# Editing a minibinder against an aldehyde-activating protein

The binder covers a surface made of several strands, a short helix and the surrounding loops, where cysteines, methionines and aromatic rings lie among polar side chains. The target is an aldehyde-activating protein from Pseudomonadota, possibly one domain of it, and the binder is an 87-residue minibinder with three helices. Every structure and outcome here is a computational prediction, and none comes from an assay.

Target sequence: MTTQTYHGSCHCGQVRYEVDLDPAKLSGGKCNCSICRKTRNWSTSVQPGAFRLLSGEGAVTDYQFGTMSMHWPFCSRCGVRSYGHGDIPEMGGAFYSVQLACLDDIDDALLAAAPVTTCDGKGNDWMHPASPDQQKFL

Starting binder: GDDDDDDDDDDDDREEYRRRLREIIRLMREYYIRQLRRERGDVDEDEEEEIEALVENILMQALINMYAFLDVDDIDEAIENFRRYMQ

Predicted structure:
């Protein structure tokens, strides 16, 4: 399978990055937990070697909460959270997460075809999808 | 002497947290492998590898948010919720 390089950004352009994704295996995650619901999270994750921040390192405010183990930088000018990162040793260590809606050069047809999984994080029930009614607005 | 060192040894709490996190990851992996095999019926060796790779992607997508929210007490609840689905 062949990866391709896509380019993501915030809205104002200060934060820009590259990410390598295999379009044949693209999938996106959503969740009804409080941060995902408020940010409209729709994301996929990659190993660090597949992510390269091009600009904006000094133009973000890093939001952390709870265990303080994840980083959710948002653009300090426009507020868009276009990527995040963290470290889960039990799953191989460091990773990056990119918002699929922030990828500037990915075809709409590919995004439309990508499977979506949902999680009921609000219920602390992470194996269970969000309810059908909740899925209408995630 | 200081109770804050005895009471909440950070290394012990973090090790217990990590142990419980490994437990829920193991349970989630077993569950998703079983579900995907059931859906596909008889599978060959290439299909088994595909199932395992897909399961790892599903786990990672779930764990990114779970890891941010859960402390030791919340992990026990998450395991109990999951065990209801295993039955």
């Amino acid at each position: 399978m062949t990866t391709q390089t896509y380019h993501g950004s915030c809205h104002c352009g200060q934060v820009r990055y590259e990410v390598d994704l295999d379009p044949a295996k693209l999938s996106g995650g959503k969740c009804n937990c409080s941060i995902c619901r408020k940010t409209r999270n729709w994301s996929t994750s990659v190993q660090p070697g597949a992510f390269r921040l091009l600009s904006g390192e000094g133009a973000v405010t890093d939001y952390q909460f709870g265990t303080m183990s994840m980083h959710w930088p948002f653009c300090s000018r426009c507020g868009v959270r276009s990527y995040g990162h963290g470290d889960i040793p039990e799953m191989g260590g460091a990773f990056y997460s990119v918002q699929l809606a922030c990828l500037d050069d990915i075809d709409d047809a590919l995004l439309a075809a990508a499977p979506v999984t949902t999680c009921d994080g609000k219920g602390n029930d992470w194996m269970h999808p969000a309810s059908p009614d909740q899925q209408k607005f995630l | 002497g200081d109770d804050d060192d005895d009471d909440d040894d950070d290394d012990d709490d973090r090790e217990e947290y990590r142990r419980r996190l490994r437990e829920i990851i193991r349970l989630m992996r077993e569950y998703y492998i079983r579900q995907l095999r059931r859906e596909r019926g008889d599978v060959d060796e290439d299909e088994e590898e595909e199932i395992e790779a897909l399961v790892e992607n599903i786990l990672m997508q779930a764990l990114i948010n779970m890891y941010a929210f859960l402390d030791v007490d919340d992990i026990d609840e998450a395991i109990e919720n999951f065990r209801r689905y295993m039955q």

The binder's second helix runs across this surface, while its first reaches target Glu90, Met91 and Met127 and its third meets the target loop from Asn124 to His128. Edits always refer to the binder. Each design is compared with the parent, the best design so far.

1. M60A/F69M scores below the parent. In the second helix, Met60 rests against target Met91 and Phe95, and Phe69 against target Cys33, Ile35, Phe65 and Trp126. Alanine hardly reaches the target, and methionine keeps only target Phe65. Either loss of nonpolar contact could explain the drop.

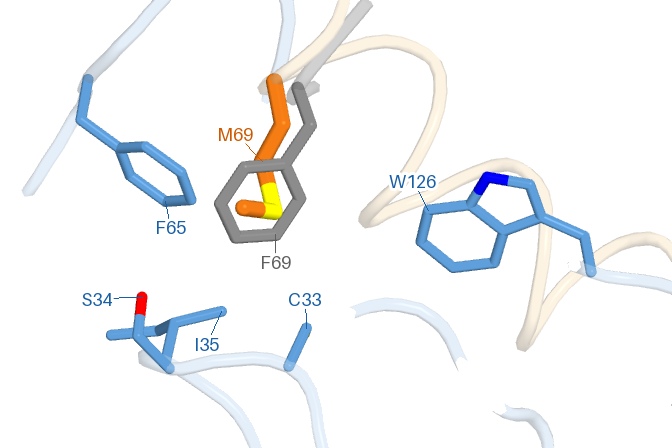
F69M beside target Cys33, Ile35, Phe65 and Trp126, with the old side chain gray, the new one orange and target residues blue. These views use one predicted model apiece and draw its polar contacts as dashes; a bond that most other predictions lack is treated as absent in the text.

2. F69S/L70F is predicted to be harmful. Serine leaves the site of the Phe69 ring almost empty. The new phenylalanine, in the following binder loop, meets target Asn124 and Trp126 more fully than leucine does, but a ring next door apparently cannot make up the loss.

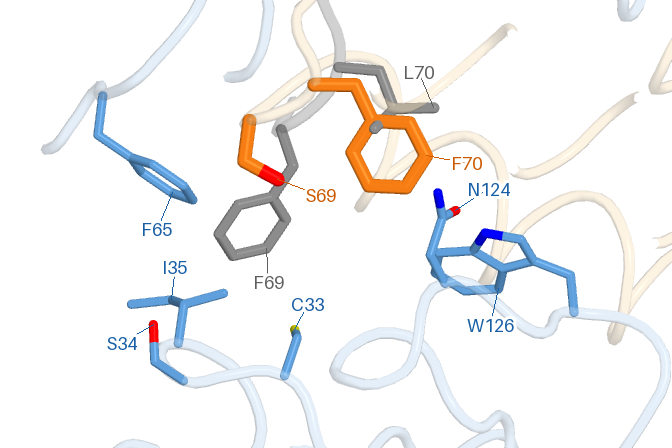
F69S/L70F with target Cys33, Ile35, Phe65, Asn124 and Trp126.

3. L59A/Q61R/A68E scores far below the parent. No reliable binding pose emerges, so only the old contacts offer clues. Leu59 lies against target Met91, Gln61 against target Gly29, and Ala68 against target Phe65 and Met70. Trimming one side chain and putting long, charged ones at the other sites may spoil the second helix's fit.

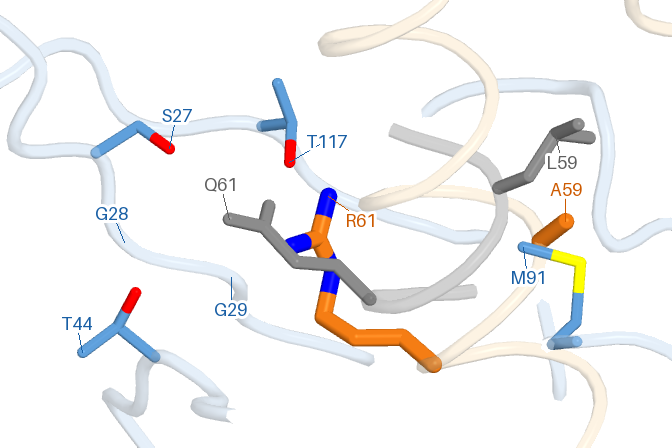
Q61R and L59A laid onto the parent's pose, near target Gly29, Thr44, Met91 and Thr117.

4. R18L/E77K is predicted to do harm. Arg18, in the first helix, forms a salt bridge with target Glu90, and Glu77, in the third, hydrogen-bonds to target Asn124. Leucine and lysine only graze those partners, so the cost probably lies in the lost polar interactions.

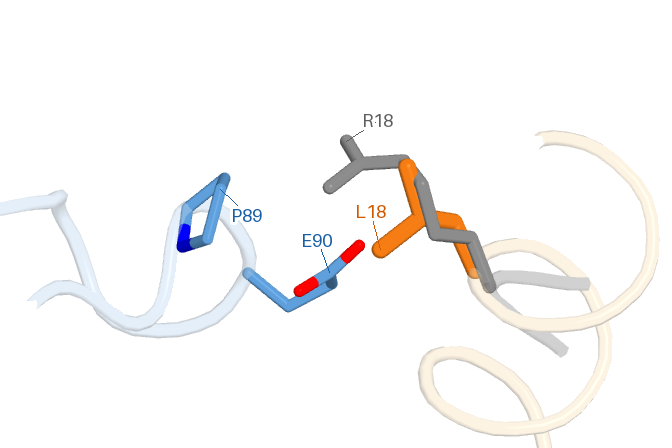
R18L beside target Pro89 and Glu90.

5. With M66I/F69Q/N81Q, the design scores below the parent. Isoleucine keeps methionine's contact with target Trp126, but polar Gln69 retains only target Cys33 among the ring's partners. Gln81 still touches target Asn124, without asparagine's hydrogen bond to its backbone. Positions 69 and 81 are the likelier culprits.

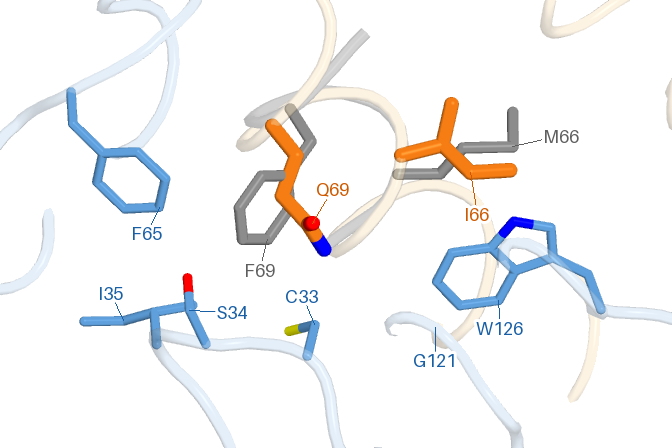
F69Q and M66I with target Cys33, Ile35, Phe65 and Trp126.

6. I64D/L70T/A78S is predicted to be very harmful, and the binder cannot be placed with confidence. In the parent, Leu70 and Ala78 only skim the target, whereas Ile64 sits against target Trp72 and Phe95. Burying aspartate's charge among those rings is the most plausible cause.

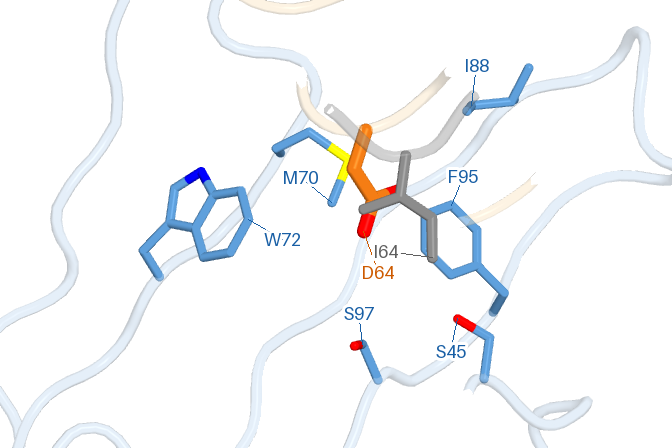
I64D among target Met70, Trp72, Ile88 and Phe95.

7. N65L/D74M scores above the parent. Binder Asn65 touches target Cys33 and Trp126; leucine keeps both and adds target Cys31 and Cys36. A nonpolar side chain seems to suit this sulfur-rich site better than an amide. Position 74, in the third helix, keeps its backbone hydrogen bond to target Asn124, so leucine probably contributes more, though it is not tested alone. Both edits are carried forward.

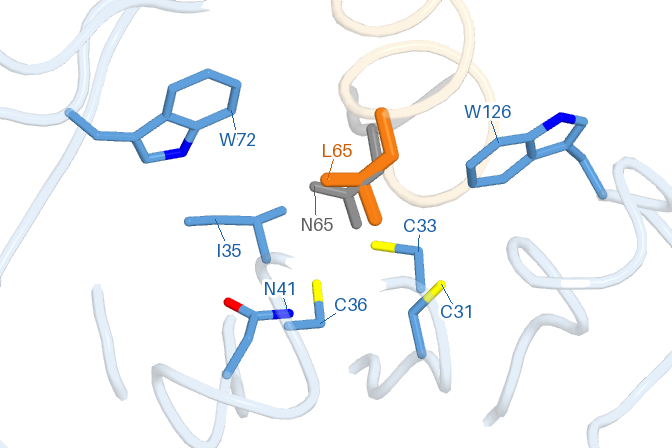
N65L with target Cys31, Cys33, Cys36 and Trp126.

8. R18L/L65R/F82W is predicted to be harmful. The salt bridge to target Glu90 disappears again. Arg65 gains a hydrogen bond to target Asn41, but gives up target Cys31 and brings a charge to the cysteines. Trp82 touches target Met127 as phenylalanine does, which points toward the other two edits.

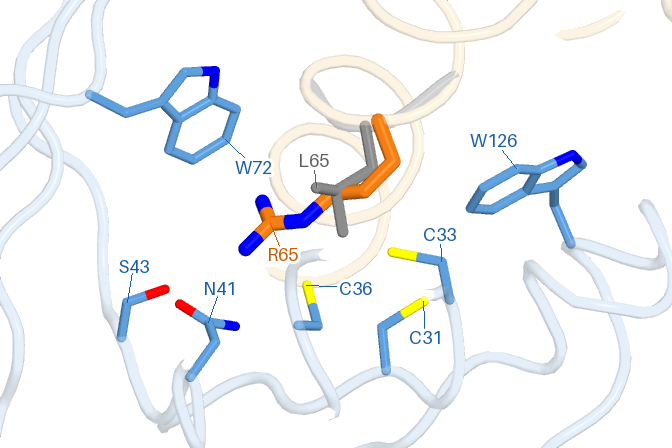
L65R with target Cys31, Cys33, Cys36, Asn41 and Trp126.

9. Q61F/A78I/N81Q is predicted to be helpful. Where glutamine rests on target Gly29, Phe61 spreads over target Gly29, Lys30, Cys31 and Cys119. Glycine has no side chain, which may let a flat ring lie close to the strand. Ile78 makes little contact, and binder positions 77 and 81 lose their hydrogen bonds to target Asn124. Meanwhile, binder Tyr31 gains hydrogen bonds to target His128 and the Met127 backbone. The ring is the likeliest source of the gain, and all three edits join the parent.

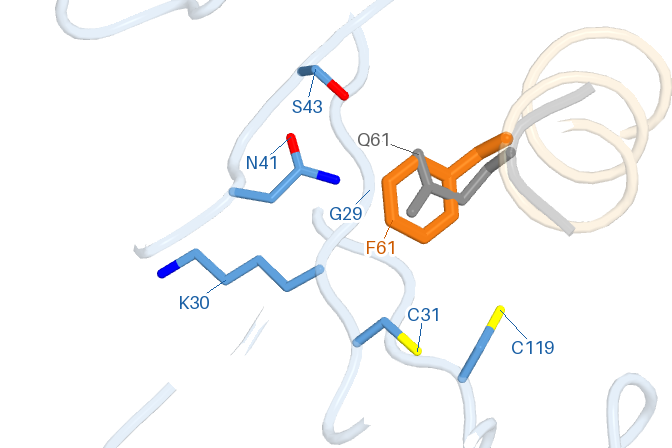
Q61F with target Gly29, Lys30, Cys31 and Cys119.

10. M66I/Y67Q/F82E scores below the parent. Ile66 still meets target Trp126. Tyr67 leans on target Ile88 and hydrogen-bonds to target Glu90 and, through its backbone, Thr67; glutamine trades all this for contact with target Met70. Glu82 loses hold of target Met127. Both aromatic-to-polar swaps plausibly contribute.

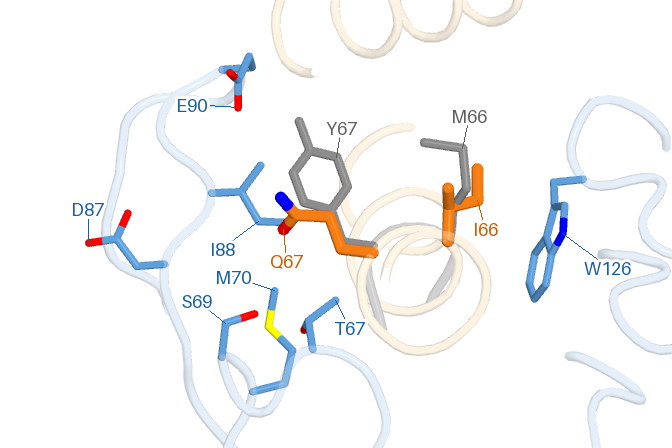
Y67Q and M66I with target Thr67, Met70, Ile88, Glu90 and Trp126.

11. F61L/M74H scores far below the parent. Leucine still covers target Gly29 and Lys30 but falls short of target Cys31 and Cys119, while position 74 makes only glancing contact before and after. The binder also loses the Arg18 salt bridge, though its Glu49 gains one with target Lys25. Nonpolar character alone seems insufficient at position 61.

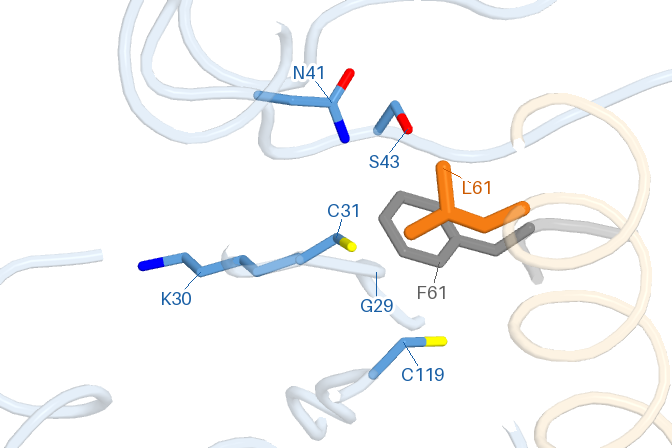
F61L with target Gly29, Lys30, Cys31 and Cys119.

12. For L21I/L59S/L70Q, the prediction is harmful. Ile21 preserves the contact with target Glu90, and position 70 stays peripheral. The clearest change is Ser59, which is small and polar and scarcely reaches target Met91, leucine's partner. Binder Met28 and Ile64 also lose contact with target Met127 and Met70, respectively.

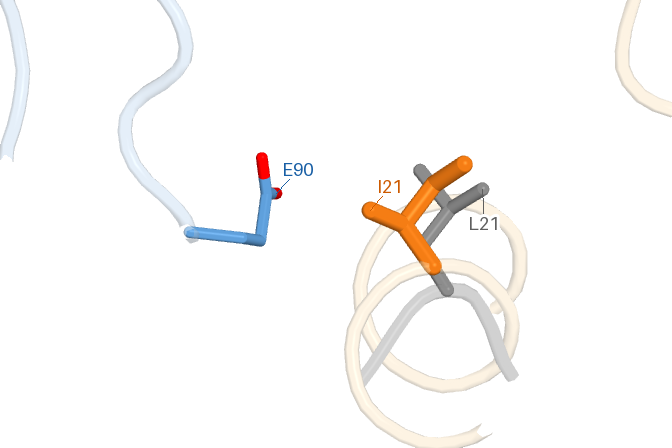
L21I beside target Glu90.

13. F61V/F69M is predicted to be very harmful. Valine keeps only target Gly29, and Met69 merely brushes target Cys33 and Ser34. Neither a short, branched side chain nor a flexible one reproduces a ring's broad contact, and the two losses probably add up.

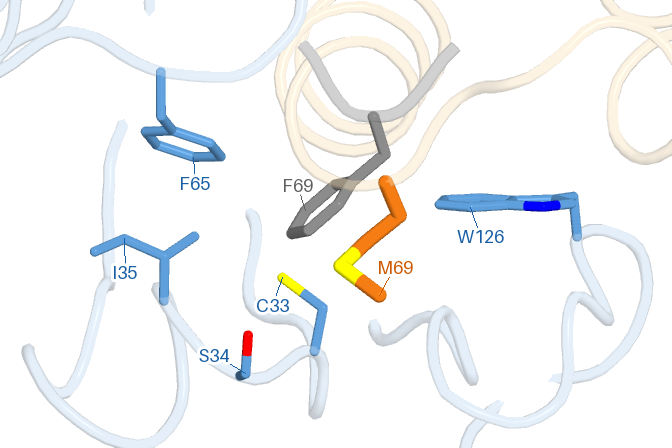
F69M with target Cys33, Ser34, Ile35, Phe65 and Trp126.

14. A62P/A68G scores below the parent. Proline touches target Trp126 more fully than alanine does, and glycine keeps the backbone hydrogen bond to target Thr67 but loses contact with target Phe65. Both residues tend to destabilize helices, so the second helix itself may suffer.

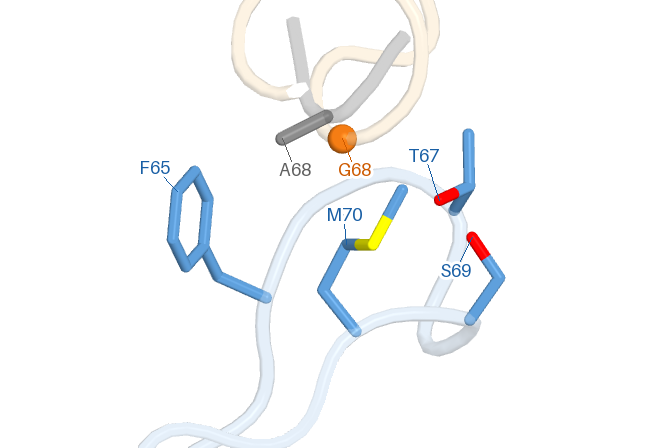
A68G with target Phe65, Thr67, Ser69 and Met70.

15. I64M/F82V is predicted to be harmless, scoring about level with the parent. Methionine keeps isoleucine's contacts with target Met70, Trp72 and Phe95 and adds target Ser97. Valine still reaches target Met127. Both sites appear to tolerate another nonpolar shape, but with no gain the parent stays.

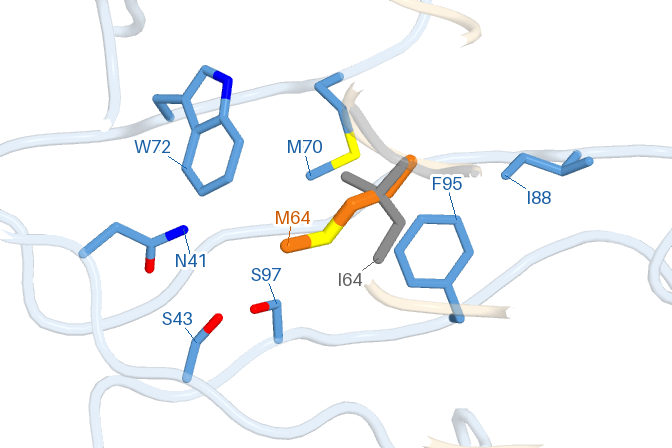
I64M among target Met70, Trp72, Phe95 and Ser97.

16. L54Y/F61H/M86A scores below the parent. Tyr54 picks up target Pro115, and Ala86 loses a faint contact with target Met127. His61 hydrogen-bonds to the backbone of target Lys30 but misses target Cys31 and Cys119. A smaller, more polar ring seems an incomplete substitute for phenylalanine.

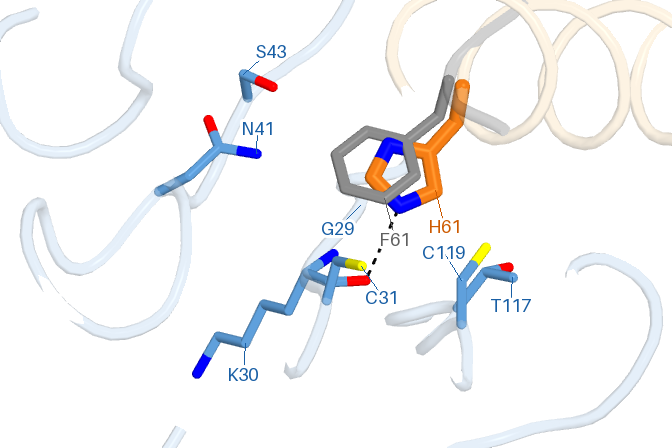
F61H with target Gly29, Lys30, Cys31 and Cys119.

17. L27R/F69I is predicted to do harm. Position 27, in the first helix, has little target contact to lose. Ile69 keeps target Phe65 but lets go of target Cys33, Ile35 and Trp126. Like methionine, isoleucine is nonpolar yet apparently the wrong shape to span this site.

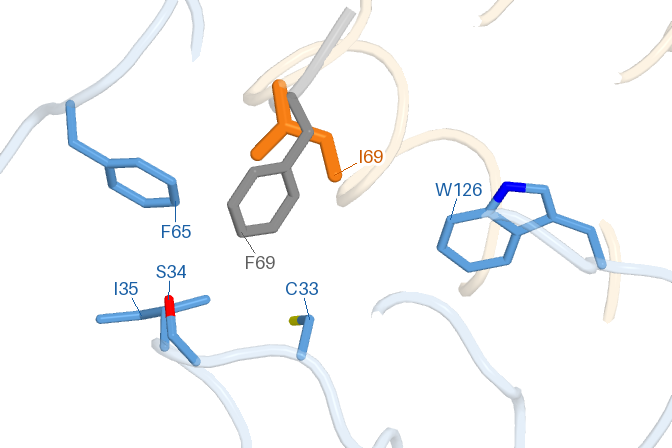
F69I with target Cys33, Ile35, Phe65 and Trp126.

18. D10L/I58T/F82Y scores above the parent. Thr58 keeps isoleucine's contact with target Thr117 and adds a hydrogen bond to it. Tyr82 likewise stays against target Met127 while hydrogen-bonding to the backbone of target Trp126. Each adds a hydroxyl without giving up its old partner, a plausible reason for the gain. Position 10 makes no lasting target contact, so contacts cannot explain any effect of its edit. All three are kept.

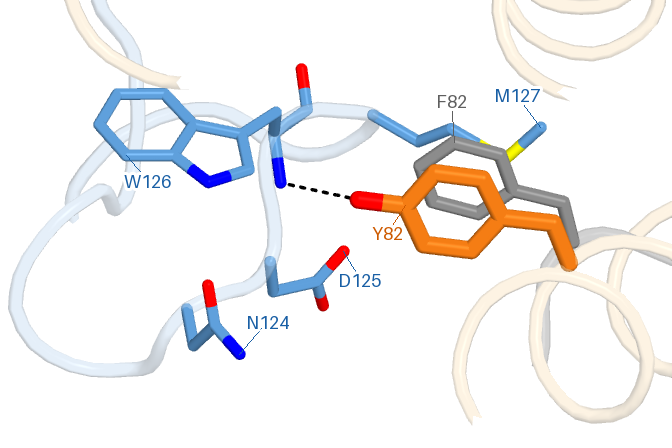
F82Y with target Asn124, Asp125, Trp126 and Met127.

Design 18 is the best overall. It carries D10L/I58T/Q61F/N65L/D74M/A78I/N81Q/F82Y, scores far above the starting binder and has a confidently predicted interface.

Final binder: GDDDDDDDDLDDDREEYRRRLREIIRLMREYYIRQLRRERGDVDEDEEEEIEALVENTLMFALILMYAFLDVDMIDEIIEQYRRYMQ

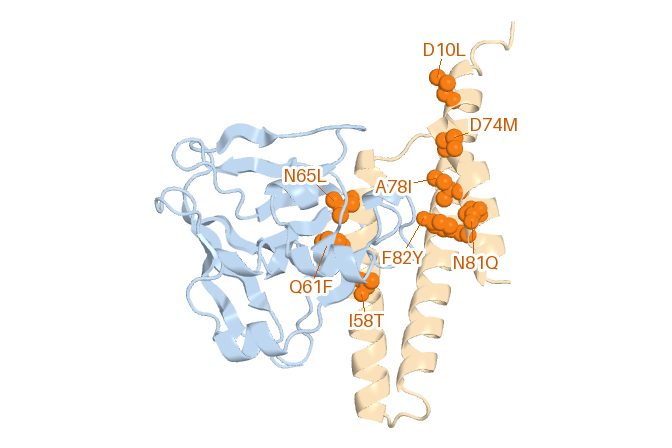
The whole final complex, with the target pale blue, the binder pale orange and side chains that differ from the start as orange spheres.

Because the edits come in groups, the preference at any one position is an inference. The predictions favor a largely nonpolar face on the binder's second helix. Its main features are Phe61 across target Gly29, Lys30, Cys31 and Cys119, Leu65 among the target cysteines, and Phe69 spanning target Cys33, Ile35, Phe65 and Trp126. They also favor isoleucine or methionine at binder position 64 near target Phe95, Leu59 and Met60 against target Met91, and Ala68 against target Phe65.

Around that face, they favor polar groups with a specific partner: binder Arg18 and Tyr67 with target Glu90, Thr58 with target Thr117, and Tyr82 with the target Trp126 backbone. They disfavor replacing either central phenylalanine with a smaller or more flexible side chain, trimming the residues over target Met91, placing charges in the nonpolar face, and putting proline or glycine into the second helix.